Researcher: An exposed leucine, with acidic residues nearby, marks the site on our target, a Thiorhodovibrio response regulator with a CheY-like receiver domain and a winged-helix DNA-binding domain.

The target segment is: MHILIVDDDPLAAELSAAILQAAGYQTLVAEQALDALEQLEANPDLDVVVSDMHMPLMNGIEFFAEVRERGYPCRFILLTGDAPEELQTQQPGLDACLLKDFSLEHSLPRLVAELTASRHEA

The starting minibinder, 80 residues long, is: SRSFRRQLEELREEFRRQGEERLRRAEEEFERERQQAQQQGQQAQQQVRRRYERRVGYLALAVRVVFAVRLPRLEAAAAQ

Modelled complex:
Amino acid sequence: MHILIVDDDPLAAELSAAILQAAGYQTLVAEQALDALEQLEANPDLDVVVSDMHMPLMNGIEFFAEVRERGYPCRFILLTGDAPEELQTQQPGLDACLLKDFSLEHSLPRLVAELTASRHEA
Amino acid sequence: SRSFRRQLEELREEFRRQGEERLRRAEEEFERERQQAQQQGQQAQQQVRRRYERRVGYLALAVRVVFAVRLPRLEAAAAQ
């Protein structure tokens, strides 16, 4: 199982990658939404996308909309610095929304495990 | 070895500079938001402060974790 991390901040991208790699996942990084769309097209094994909300050119919500318009079935997690519940309410199609805070080291791998556990039931 | 110590010092300095730059940006954003919140009252100011503190905690996590990932690679390279 591969996870695509999308974040224009290299330190943030590497943090998310390190957290998920420590939990045993393989990761790919894209620094912008267009690169991420290319990775999704090239890698059918990408089951989970973890995207930052605030990115130039195409933000995380716009990117999510494009991912779904193109028909990619991956789980989509949005990372935000504020108000994750409001974003989730405004975008009910998102699989989840997580706060970028000190607890991300634990909350992110837990959420990925929860979202991917149901794939084996289908 | 002396080469490893130099490389370790450079890695520490890189993360110090990255941390300081990002903290400076966080402080600038906090000050801008604080000035806007002053017109909206004490509760709005507290929300801005809590958001800033959360962002600083996330930065501290990022610096700590990413440095810990980079250190073993440096040690492995020095052992070659």

How do they meet?

Modeller: Every structure and binding effect here is computed rather than measured. That leucine is target L15. The binder's second helix lays Y58, L61, A62, V65 and V66 against it, while binder arginines pair with target D9, E14, D82 and E105.

Researcher: The first trial is R54->K. Binder R54, on the second helix, forms a salt bridge with target D82 and rests against L99 and D101. Would you expect lysine to help engagement?

Modeller: No, it is predicted to hinder it. K54 still meets target L99 and D101 but loses the bridge, perhaps because lysine has less reach. The starting sequence remains the working design.

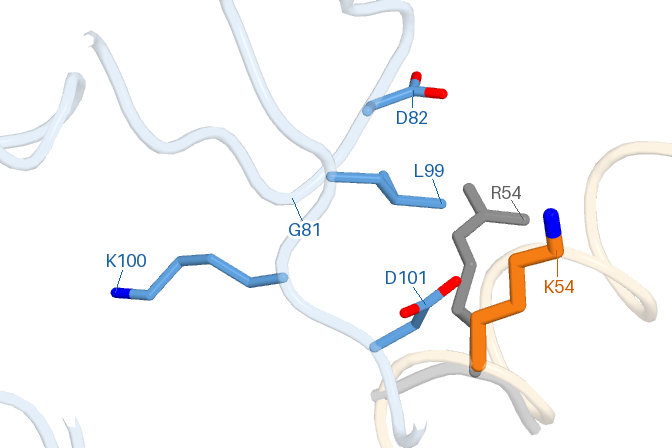
Binder R54->K beside target D82, L99 and D101, with the old side chain gray, the new one orange and target residues blue. The close-ups each come from a single predicted structure, whose polar contacts are dashed; only those that persist from model to model count as bonds in the text.

Researcher: What is your verdict on A62->Y, R70->M and R73->Y together? On the second helix, A62 touches target L11 and L15, R70 bridges to E14, and R73 grazes E14.

Modeller: Very unfavourable; predicted binding drops sharply. No reliable bound arrangement emerges. Tyrosine may crowd the leucines, and methionine cannot form a salt bridge, but the effects cannot be separated.

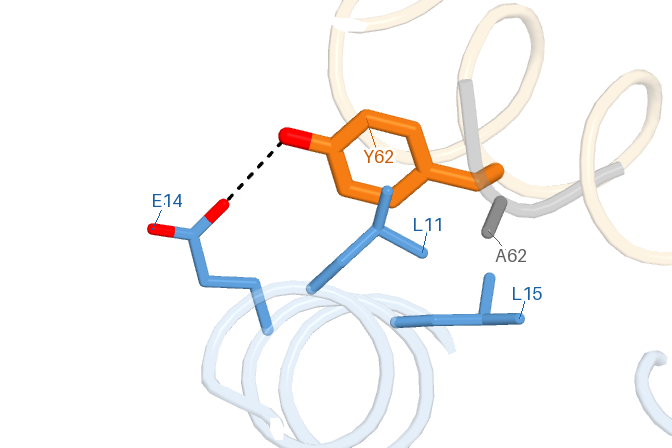
Binder A62->Y with target L11, E14 and L15.

Researcher: Binder R51, also on the second helix, leans on target D82 and pairs with its charge. Does R51->Y reduce the hold?

Modeller: Yes, the predicted hold is greatly reduced. The binder cannot be placed with confidence, so there are no contacts to explain why. Either lost charge or the ring's bulk could matter.

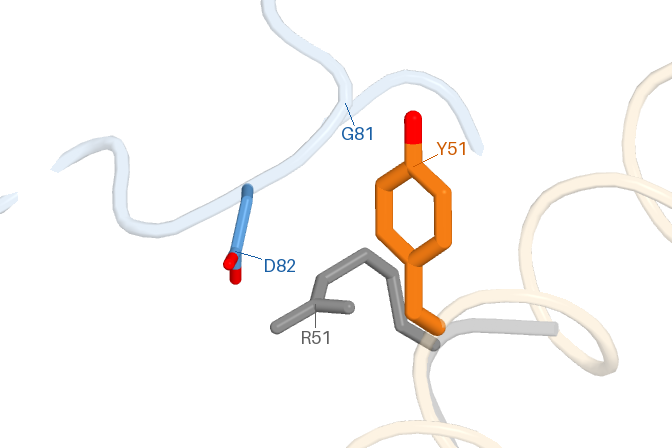
Binder R51->Y with target G81 and D82.

Researcher: Would you expect R51->V, replacing that same partner of target D82, to help?

Modeller: No, modelled engagement seems about the same, and R51 stays. Valine only brushes D82, so this bridge looks dispensable. Tyrosine's problem is therefore more likely its size or shape.

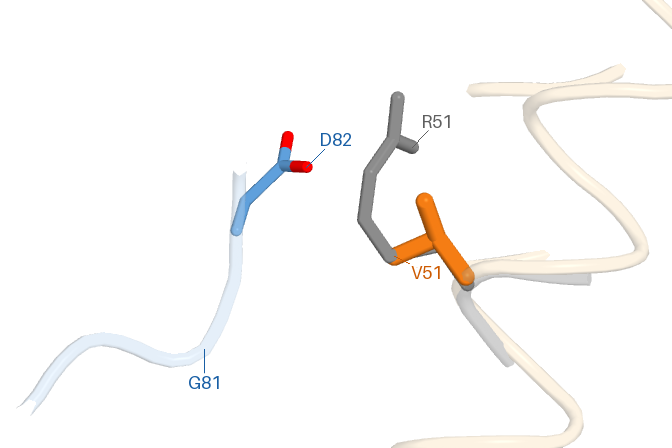
Binder R51->V with target G81 and D82.

Researcher: How do you judge R22->Q, V63->T and R70->K? Binder R22, on the first helix, bridges to target D9 and touches L11. On the second, V63 skims L11 and R70 pairs with E14.

Modeller: Very unfavourable; computed binding falls steeply. Q22 touches target D9 without a salt bridge and leaves L11, T63 still skims L11, and K70 keeps the E14 bridge. Binder F15 gains target L11 and E14, and binder Q18 gains P10, but V66 loses L15. Losing the D9 bridge and loosening the leucine contacts may be responsible, though no substitution is isolated.

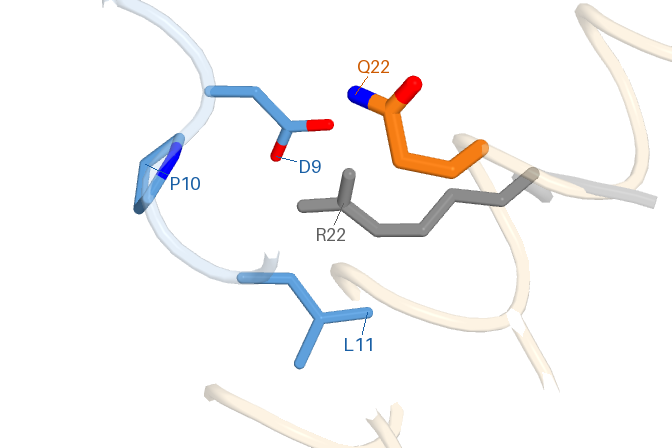
Binder R22->Q with target D9, P10 and L11.

Researcher: Does A62->Q, where alanine sits against target L11 and L15, weaken the hold?

Modeller: No, the predicted hold is essentially unaffected, and the substitution is not kept. Glutamine meets the same leucines, suggesting that a flexible side chain fits but adds little.

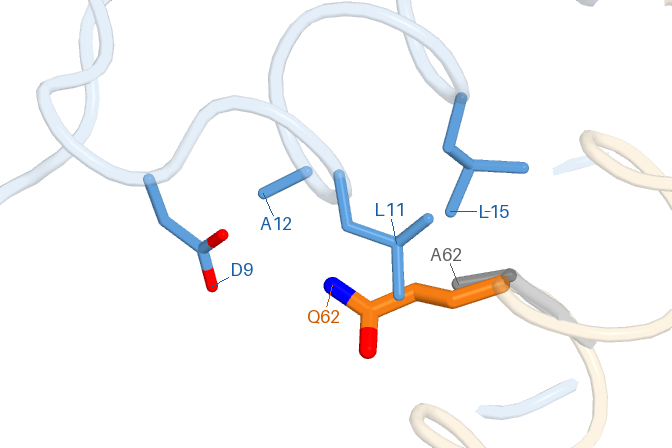
Binder A62->Q with target D9, L11, A12 and L15.

Researcher: Binder V63 only just reaches target L11. Should V63->L help engagement?

Modeller: No, it is predicted to hinder it severely. L63 and binder F15 now press on L11, but R22 loses L11 and V66 loses target L15. The longer side chain may shift how the helices sit in this design.

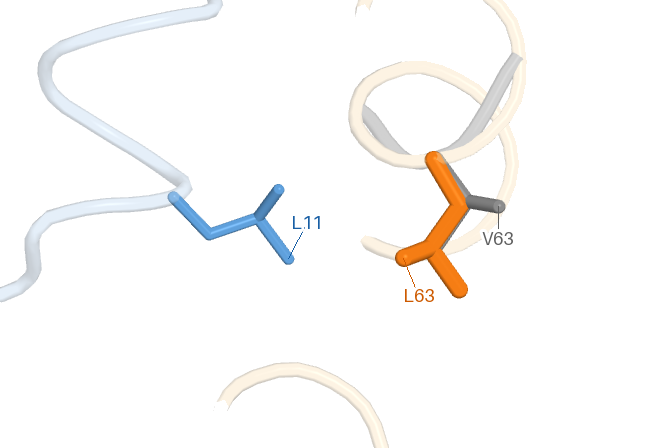
Binder V63->L with target L11.

Researcher: What verdict would you give V65->S? This second-helix valine lies against target L15.

Modeller: Very unfavourable; predicted binding goes far down. There is no dependable pose. A small polar serine probably cannot replace valine's nonpolar cover over the leucine.

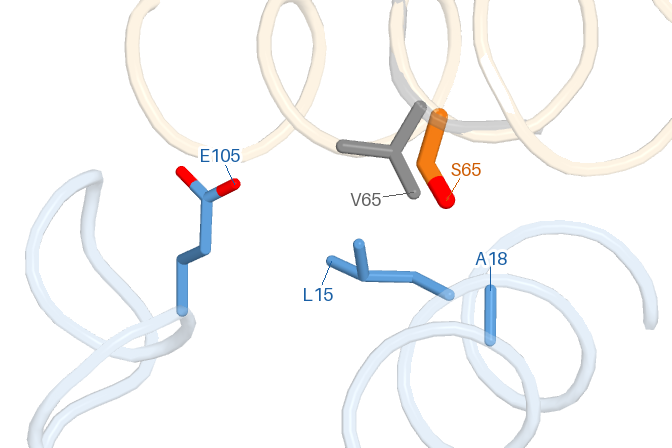
Binder V65->S with target L15, A18 and E105.

Researcher: Do R22->I, Y58->D and V66->I reduce the hold? R22 meets target D9 and L11, Y58 lies across L15, K100 and D101, and V66 covers L11, E14 and L15.

Modeller: Yes, the modelled hold is much weaker, with no trustworthy placement. Removing a positive charge and adding a negative one plausibly suits this acidic surface poorly, but each substitution's share is unknown.

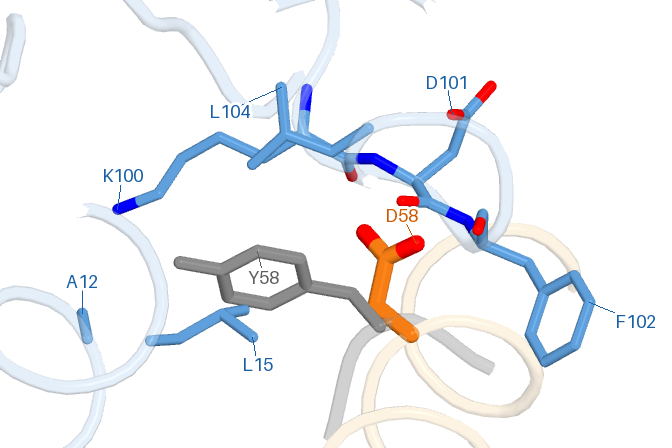
Binder Y58->D, laid onto the earlier design's pose, with target L15, K100, D101 and F102.

Researcher: Would you expect A62->T to help, at the alanine touching target L11 and L15?

Modeller: Yes, it is predicted to help, and it enters the working design. T62 keeps both leucines, and binder F15 gains L11. Compact, branched threonine may fill the space better than alanine or flexible glutamine, without tyrosine's bulk. The F15 contact is a poor explanation alone, since unfavourable variants gain it too.

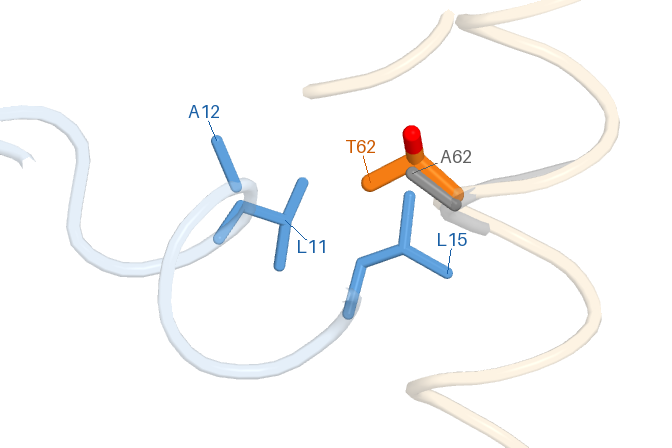
Binder A62->T with target L11, A12 and L15.

Researcher: With T62 in place, binder V63 has no consistent target contact. What is your verdict on V63->L here?

Modeller: Favourable; predicted binding goes up, and L63 is carried forward. It merely grazes target L11, and binder F15 loses its L11 contact, so the contacts do not explain the gain. Only T62 distinguishes this from the earlier leucine trial, so threonine may seat the helix in a way that accommodates its larger neighbour.

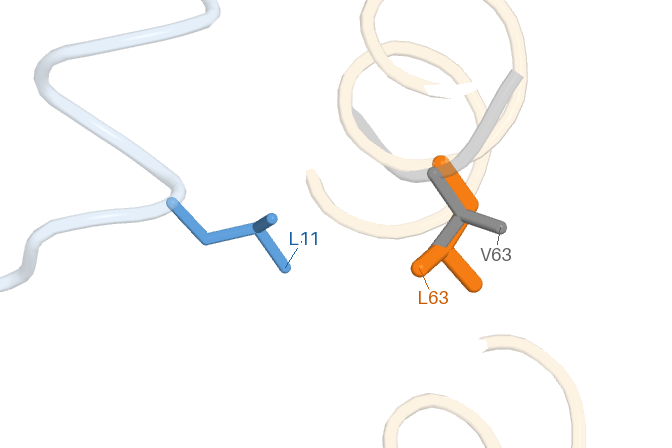
Binder V63->L with target L11.

Researcher: Do E9->R on the binder's first helix, plus A60->N and P72->A on its second, reduce the hold? None of the old residues steadily touches the target.

Modeller: No, the predicted hold becomes firmer, and all three join the working design. The new residues make no lasting contact either. Removing proline may steady the helix, and a more positive binder may suit the acidic target, but no single substitution can take the credit.

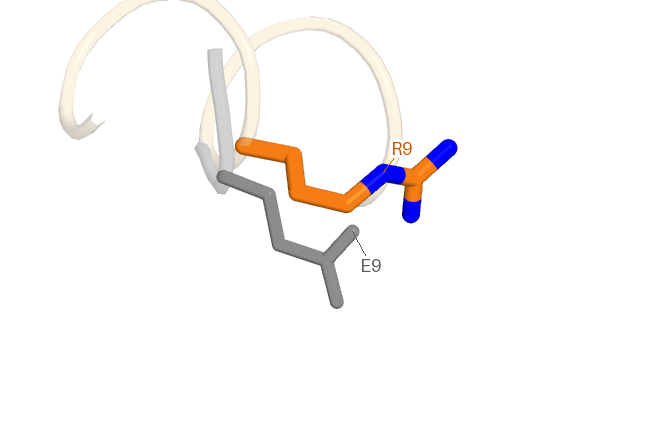
Binder E9->R, with no target residue near enough to draw.

Researcher: Would you expect Q18->A, Y58->M and V66->I to help? First-helix Q18 now rests on target L11. Y58 meets L15, K100 and D101, and V66 meets L11, E14 and L15.

Modeller: No, they are expected to hinder engagement greatly. Binder A18 loses L11, and M58 keeps K100 and D101 but loses L15, while I66 retains valine's partners. Reduced cover of the target's leucines is a plausible cause.

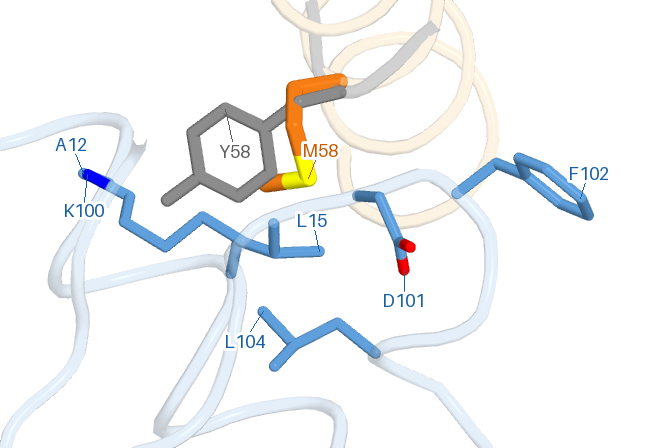
Binder Y58->M with target L15, K100, D101 and F102.

Researcher: How do you judge R22->K, Y58->F and R70->F? R22 bridges to target D9 and touches L11, Y58 spans L15, K100 and D101, and R70 bridges to E14.

Modeller: Unfavourable; computed binding goes down. K22 preserves arginine's contacts, and F58 keeps tyrosine's while adding target L104. F70 touches E14 without a salt bridge, and binder L61 loses target E105. Those losses may outweigh the added contact.

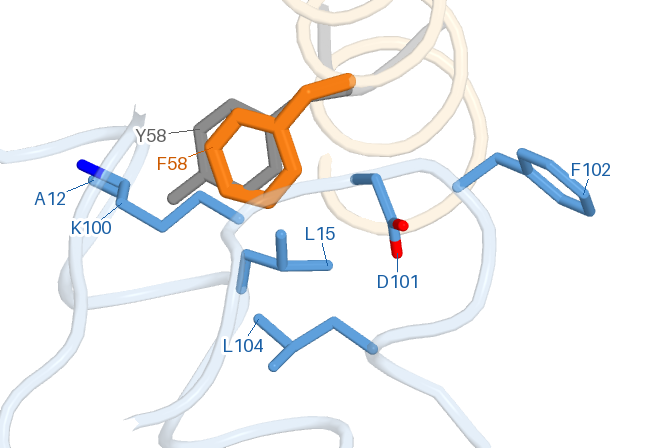
Binder Y58->F with target L15, K100, D101 and L104.

Researcher: Do F15->Y, G57->R and Y58->K weaken the hold? First-helix F15 brushes target L11, second-helix G57 brushes F102, and Y58 lies over L15, K100 and D101.

Modeller: Yes, the predicted hold is far weaker. The binder adopts a different pose, with Y15 and R57 making no steady contact. K58 forms salt bridges with target D7, D8 and D52, rests against H54 and hydrogen-bonds to its backbone. That acidic cluster may draw the lysine away from where tyrosine sits, so new salt bridges need not mean a better interface.

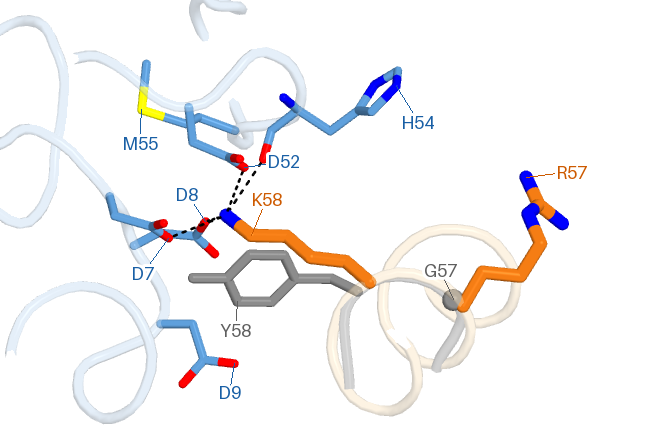
Binder Y58->K and G57->R, with the old binder laid onto the new pose, beside target D7, D8, D52 and H54.

Researcher: Should Q18->D, R22->H and V65->A help engagement? Q18 touches target L11, R22 meets D9 and L11, and V65 covers L15.

Modeller: No, they are predicted to hinder it badly. D18 loses contact, H22 keeps only a hydrogen bond to D9, and A65 scarcely reaches L15. Weaker charge pairing and thinner nonpolar cover probably combine, the latter echoing serine at position 65.

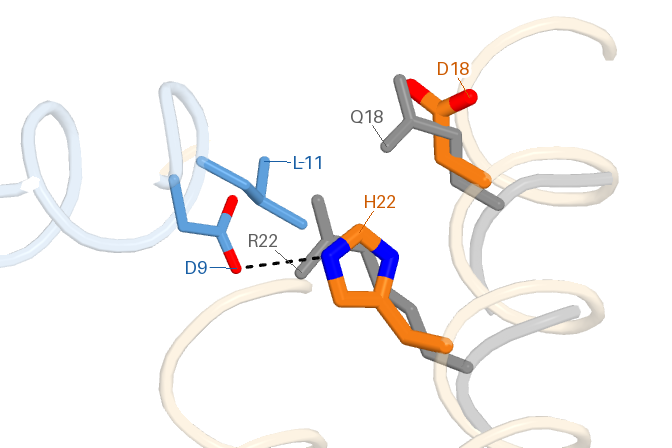
Binder R22->H and Q18->D with target D9 and L11.

Researcher: Which design comes out best overall?

Modeller: The working design carrying E9->R, A60->N, A62->T, V63->L and P72->A. It is predicted to bind far better than the start, with a confidently modelled interface.

Its sequence is: SRSFRRQLRELREEFRRQGEERLRRAEEEFERERQQAQQQGQQAQQQVRRRYERRVGYLNLTLRVVFAVRLARLEAAAAQ

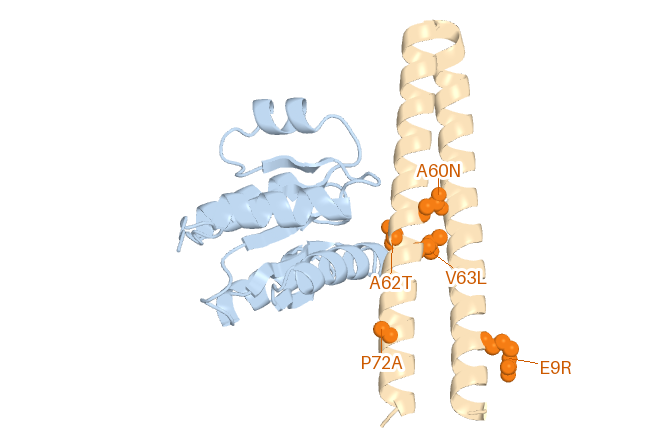
The whole final complex, with the target pale blue, the binder pale orange and side chains that differ from the start as orange spheres.

Researcher: What does this target want from a binder?

Modeller: The predictions favour close, largely nonpolar cover of target L11 and L15. That means an aromatic ring at binder position 58, compact threonine at 62, and hydrophobic L61, V65 and V66, with Q18 alongside. Leucine at 63 is favoured with T62 but not with A62.

Around that patch, they favour positive side chains: binder R22 facing target D9, R54 facing D82, R64 facing E105 and R70 facing E14. Arginine's advantage is clearest at 54, since 22 and 70 change only in combinations and 64, like 61, is untested. Position 51 tolerates valine.

They disfavour tyrosine at 51, lysine at 54 and serine at 65, along with combinations that remove the ring at 58, put a bulky ring at 62, or give up the bridges to target D9 or E14.